# Shaping a nanobody against an EfeO-type cupredoxin-like domain

How do you cover a surface where aromatic rings, leucines and prolines sit among charged side chains and exposed backbone? Burying nonpolar groups generally pays, but polar groups that lose their water need new partners. That was the problem posed by this site on an EfeO-type cupredoxin-like domain-containing protein from Aquificota. All structures and binding outcomes here were computed, not measured.

Target sequence: MKKVILLLVSFFIVFSCTKTDKPADKVVEIKVSKNGYEPDVIHLKKGQVVLFKITALDEGIGDDYTEKYYGHCFYILPPYDVMVENIKKGETKEAKVKMIYPGKFLFTCPYCSGIFPTKGEIIVH

Starting nanobody: EVQLVESGGGLVRAGGSLRLSCAASLRGLSPSNLVFGWFRQDPGKEREFVAAIDLADSLTSYPDSVKGRFTISKDNARNAVYLQMNNLKPEDTAVYYCAVVVFPRTTRERKTYWGQGTQVTVSS

Numbering runs sequentially along each chain, without an antibody scheme. Each trial made one or more swaps in the incumbent, the best binder so far.

## CDR2 and the target strands

In trial 1, p.Leu59Asp, placed in the starting design, favorably shifted predicted binding. The CDR2 leucine had rested against target Leu106, Thr108 and Lys119. Aspartate kept the Leu106 contact and formed a salt bridge to Lys119, as did binder Asp57, which left target Ser113. Pairing the lysine with negative charge plausibly helped, and the swap was kept.

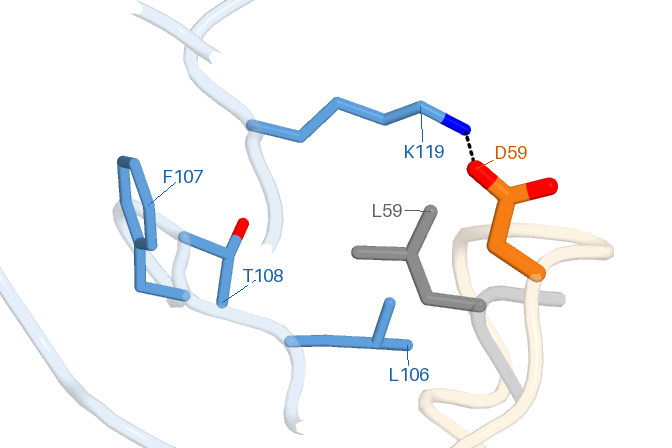
The p.Leu59Asp swap, old side chain gray and new orange, with target Leu106, Thr108 and Lys119 in blue. Here and below, any dashes link polar atoms that lie close in one sampled model; the text counts only contacts that most of the models share.

## The loops around target Pro110 and Tyr111

Trial 2 compared p.Phe103Leu plus p.Arg110His with the incumbent, and predicted binding was far worse. In CDR3, Phe103 had nestled against target Tyr75, Pro110 and Tyr111, while binder Arg110 had paired with target Asp81. The variant could not be placed reliably on the target, so losing the ring or the charge was only a suspected cause.

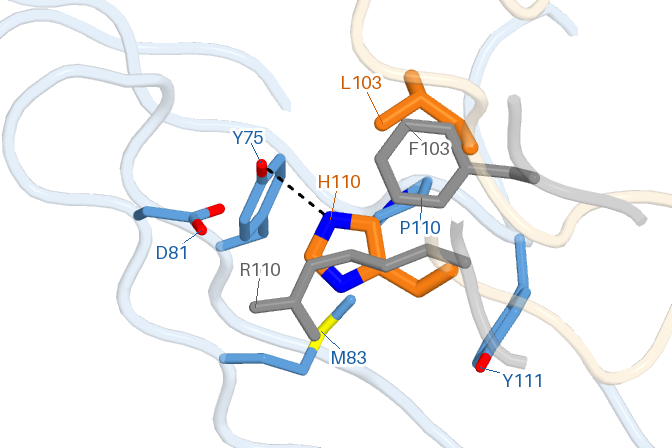
The p.Phe103Leu and p.Arg110His swaps with target Tyr75, Asp81, Met83, Pro110 and Tyr111.

The trial 3 variant, p.Asn33Asp with p.Ala56Arg, was expected to bind far more weakly. Arg56 in CDR2 gained hydrogen bonds to target Ser113, but Asp33 in CDR1 lost the asparagine's packing and hydrogen bond to target Pro110. Aspartate cannot donate to a backbone carbonyl, which may have mattered, though neither swap was tested alone.

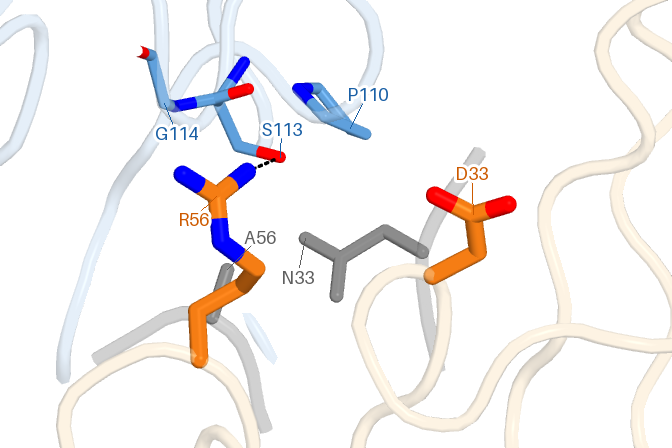
The p.Asn33Asp and p.Ala56Arg swaps beside target Pro110, Ser113 and Gly114.

The takeaway for trial 4, combining p.Ser32Leu, p.Val35Ile and p.Phe103Gly, was that modelled binding deteriorated sharply. In CDR1, Ser32 had touched target Tyr111 and Val35 had touched target Leu77. No trustworthy arrangement emerged for the variant. Stripping away the binder's Phe103 ring was a likely culprit, but the other swaps could have contributed.

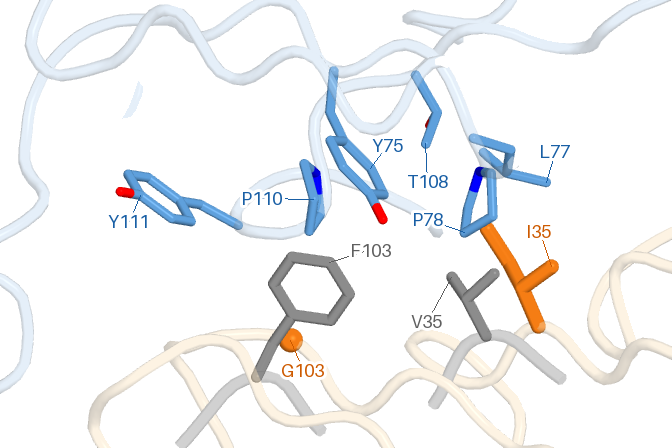
The p.Val35Ile and p.Phe103Gly swaps with target Tyr75, Leu77, Pro110 and Tyr111.

## From target Leu77 across to Ser113

In trial 5, p.Asp54Leu and p.Asp57Glu shifted predicted binding favorably. Asp54 in CDR2 had only grazed target Leu77 and Thr108, whereas leucine settled against both and Leu106. The binder's longer Glu57 gave up the salt bridge to target Lys119 but hydrogen-bonded to target Ser113 and the Gly114 backbone. A better nonpolar match, longer polar reach or both could explain the gain. Both swaps were carried forward.

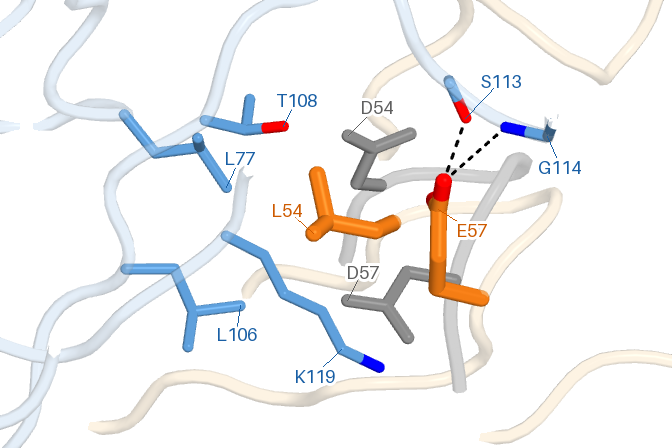
The p.Asp54Leu and p.Asp57Glu swaps among target Leu77, Leu106, Thr108, Ser113, Gly114 and Lys119.

Trial 6 weighed p.Asn33Thr plus p.Lys111Tyr against the incumbent, and predicted binding was about equivalent. Binder Thr33 hydrogen-bonded to the target's Pro110 backbone, while position 111 in CDR3 found no lasting partner as either residue. New hydrogen bonds from CDR3 came with packing losses elsewhere, and neither swap was kept.

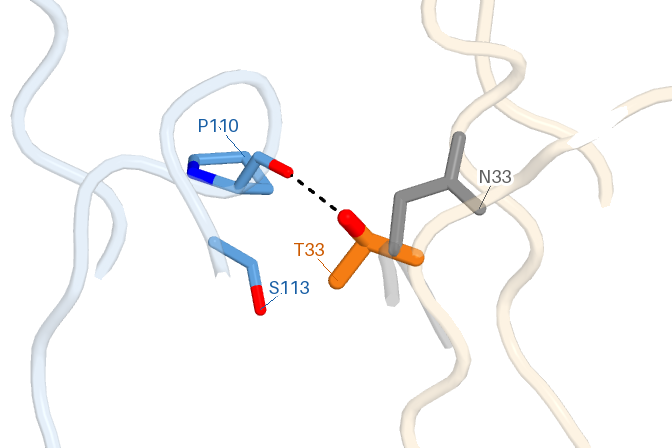
The p.Asn33Thr swap near target Pro110 and Ser113.

With p.Asn33Thr alone, trial 7 was expected to bind on par with the incumbent, which stayed. Threonine again bonded to the backbone of target Pro110, while binder Phe103 lost touch with target Met83. The hydroxyl seemed an acceptable substitute for the amide, without an advantage of its own.

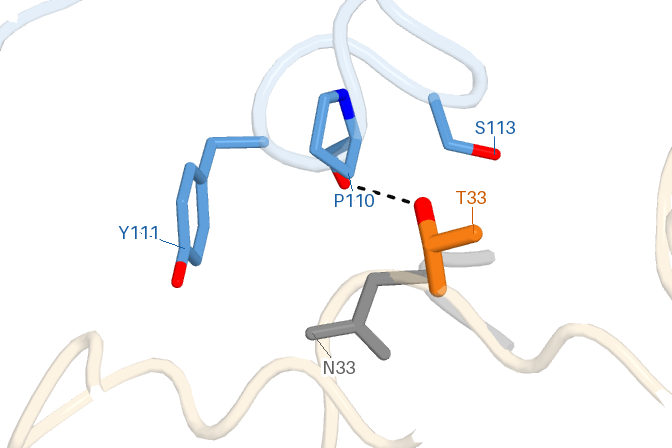
The p.Asn33Thr swap with target Pro110, Tyr111 and Ser113.

For p.Ser61Thr in trial 8, the takeaway was that computed binding deteriorated. This CDR2 residue kept its hydrogen bond to the target's Lys104 backbone but stopped packing against target Leu106. The binder shifted, and its Leu54 came away from target Leu77 and Leu106. The extra methyl group probably fitted poorly beside the strand.

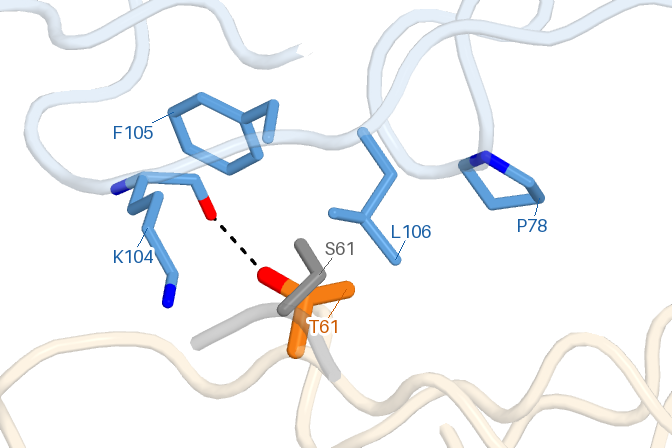
The p.Ser61Thr swap alongside target Pro78, Lys104, Phe105 and Leu106.

## The rim of the interface

In trial 9, p.Asn33Thr, p.Ala56Pro and p.Pro104Ile together moved predicted binding in a favorable direction, and all were kept. Binder Thr33 and Ser32 both gained hydrogen bonds to the target's Pro110 backbone. Like their predecessors, Pro56 in CDR2 only brushed target Ser113, and Ile104 in CDR3 only brushed target Tyr111. Since threonine alone had been neutral, the gain apparently needed at least one other swap. Loop shape may have mattered, but the contacts did not settle it.

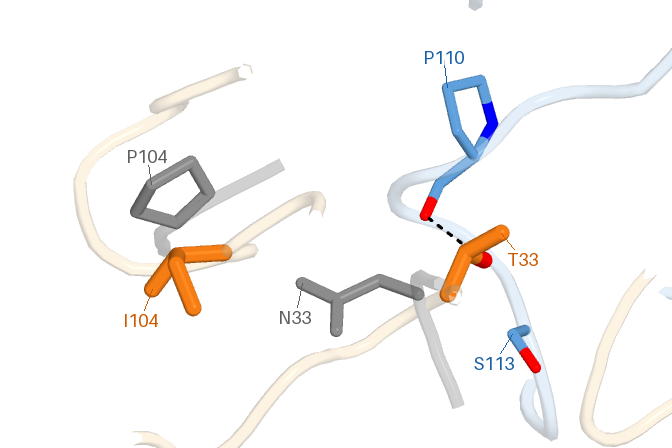
The p.Asn33Thr and p.Pro104Ile swaps with target Pro110 and Ser113.

Trial 10 set p.Lys111Tyr against the new incumbent, and modelled binding was judged about the same. Neither side chain engaged the target steadily, which probably explained the indifference to charge and size. The binder kept its lysine.

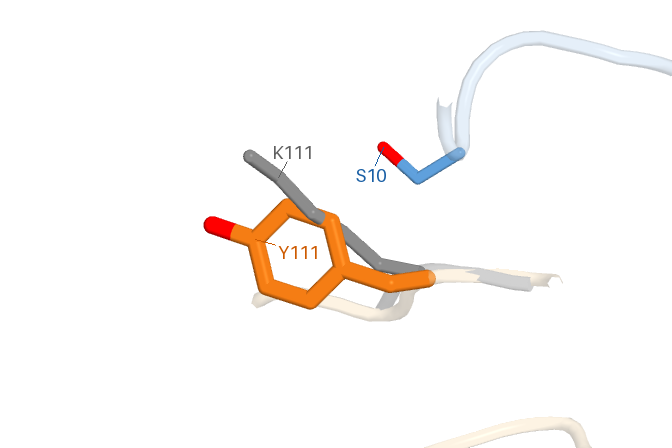
The p.Lys111Tyr swap with target Ser10.

## The Leu77 patch and its neighbors

The trial 11 variant, p.Val35Leu with p.Thr60Tyr, was predicted to bind more weakly. Binder Leu35 reached beyond target Leu77 to Phe12 and Tyr75, while Tyr60 in CDR2 made no stable contact. The binder moved, losing its Ser32 hydrogen bonds and the packing of framework Phe49 against target Phe105. Added bulk may have bought new contacts at the expense of the existing fit.

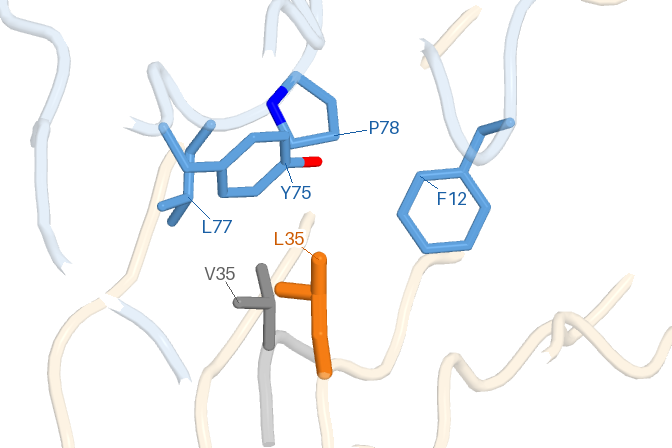
The p.Val35Leu swap among target Phe12, Tyr75, Leu77 and Pro78.

The takeaway for p.Leu54Asp plus p.Arg105Lys in trial 12 was a steep fall in predicted binding. Aspartate surrendered the leucine's packing against target Leu77 and Thr108. In CDR3, Arg105 had hydrogen-bonded to the backbone of target Tyr111 and Ser113, but lysine, lacking the broad guanidinium donor group, merely skimmed that loop. Either loss could have been costly.

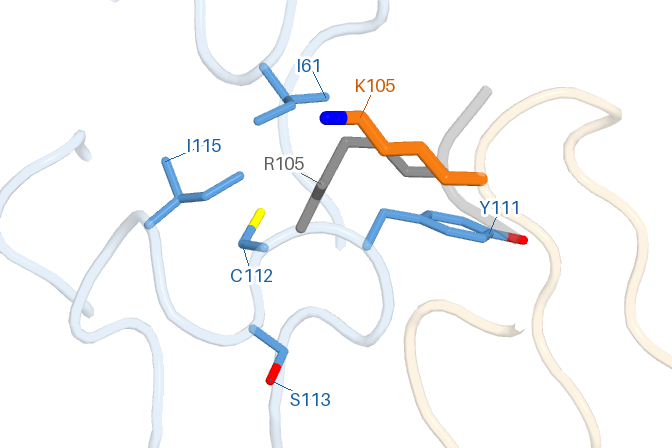
The p.Arg105Lys swap with target Ile61, Tyr111, Ser113 and Ile115.

In trial 13, p.Thr33Ser, p.Leu54Asp and p.Pro56Val shifted computed binding very unfavorably. Binder Ser33 lacked the hydrogen bond to target Pro110, and Val56 leaned on target Ser113. Binder Asp54 again made only glancing contact. Its presence in another large loss suggested that a carboxylate suited this mostly nonpolar patch poorly, although it was never isolated.

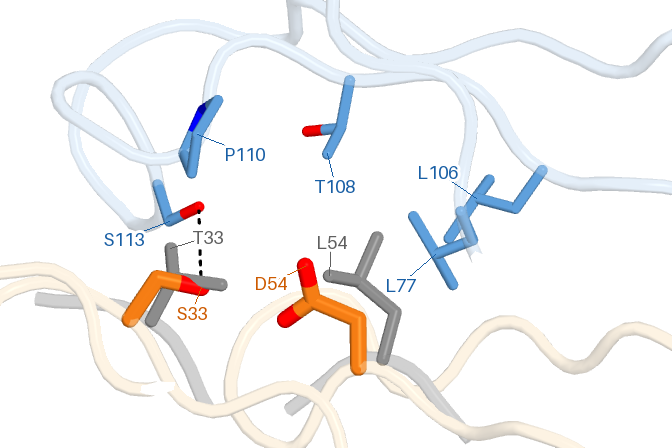
The p.Leu54Asp and p.Thr33Ser swaps with target Leu77, Leu106, Thr108, Pro110 and Ser113.

## CDR1 and the flanking charge pairs

Trial 14 compared p.Ser32Thr, p.Asp59Leu and p.Ser61Gly together with the incumbent, and predicted binding was roughly equivalent, so none was adopted. Binder Thr32 traded hydrogen bonds for packing against target Tyr111, Leu59 lost the salt bridge to target Lys119, and Gly61 lost the bond to target Lys104. The contacts did not explain this tolerance, but the salt bridge appeared dispensable in this combination.

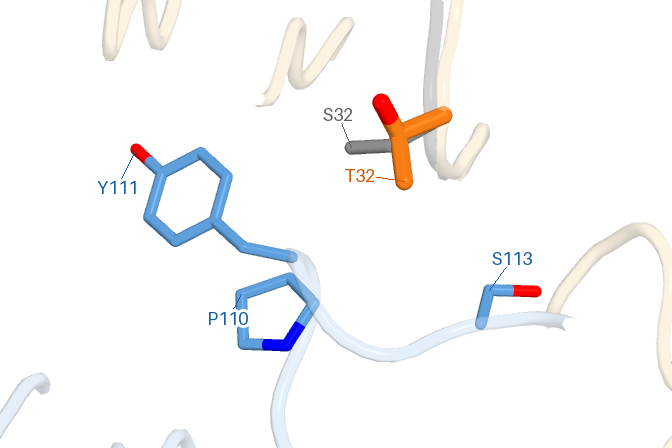
The p.Ser32Thr swap beside target Pro110, Tyr111 and Ser113.

The trial 15 variant, carrying p.Ser32Tyr, p.Phe103Ala and p.Arg110His, was expected to bind far more weakly. Binder Tyr32 exchanged hydrogen bonds for contact with target Ser113 and Ile115. In CDR3, Ala103 no longer reached target Tyr75 or Met83, and His110 touched that methionine but lost the salt bridge to target Asp81. A much smaller side chain and a mostly neutral one probably could not do the old jobs, though blame could not be apportioned.

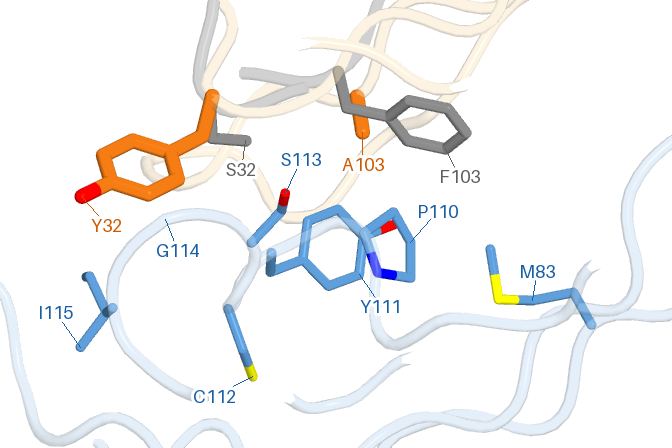
The p.Ser32Tyr and p.Phe103Ala swaps with target Met83, Pro110, Tyr111, Ser113 and Ile115.

## The whole interface

The best design came from trial 9 and was predicted to bind far better than the start, with a confidently modelled interface. It carried p.Asn33Thr, p.Asp54Leu, p.Ala56Pro, p.Asp57Glu, p.Leu59Asp and p.Pro104Ile.

Final nanobody: EVQLVESGGGLVRAGGSLRLSCAASLRGLSPSTLVFGWFRQDPGKEREFVAAILLPESDTSYPDSVKGRFTISKDNARNAVYLQMNNLKPEDTAVYYCAVVVFIRTTRERKTYWGQGTQVTVSS

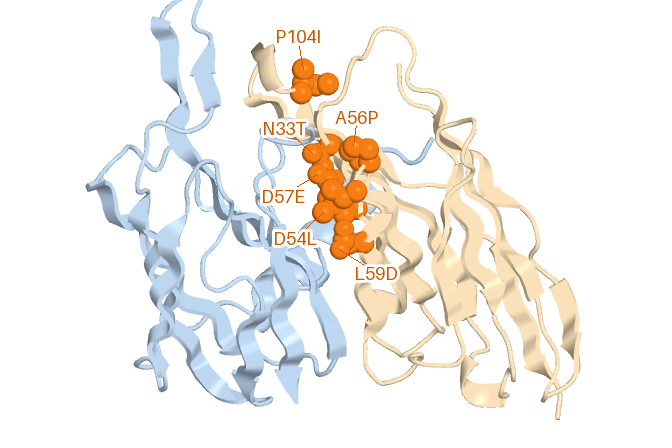
The final complex, target pale blue and binder pale orange, with side chains that differ from the start as orange spheres.

The predictions favored nonpolar packing from binder Phe103 against target Tyr75, Pro110 and Tyr111, from binder Leu54 and Val35 against target Leu77, and from the untested framework Phe49 against target Pro78, Pro79 and Phe105. Around this, they favored hydrogen bonds to the target's Pro110 to Ser113 loop from binder Ser32, Thr33, Glu57 and Arg105. Binder Arg110 complemented target Asp81, and binder Asp59 complemented target Lys119, though that pair looked helpful rather than essential. Binder Pro56 and Ile104 were best kept together with Thr33.

The clearest thing to avoid was the branched threonine at binder position 61. On evidence from combined swaps only, the predictions also disfavored aspartate at binder positions 33 and 54, extra bulk at 35 or 60, shrinking Phe103, and replacing Arg105 or Arg110.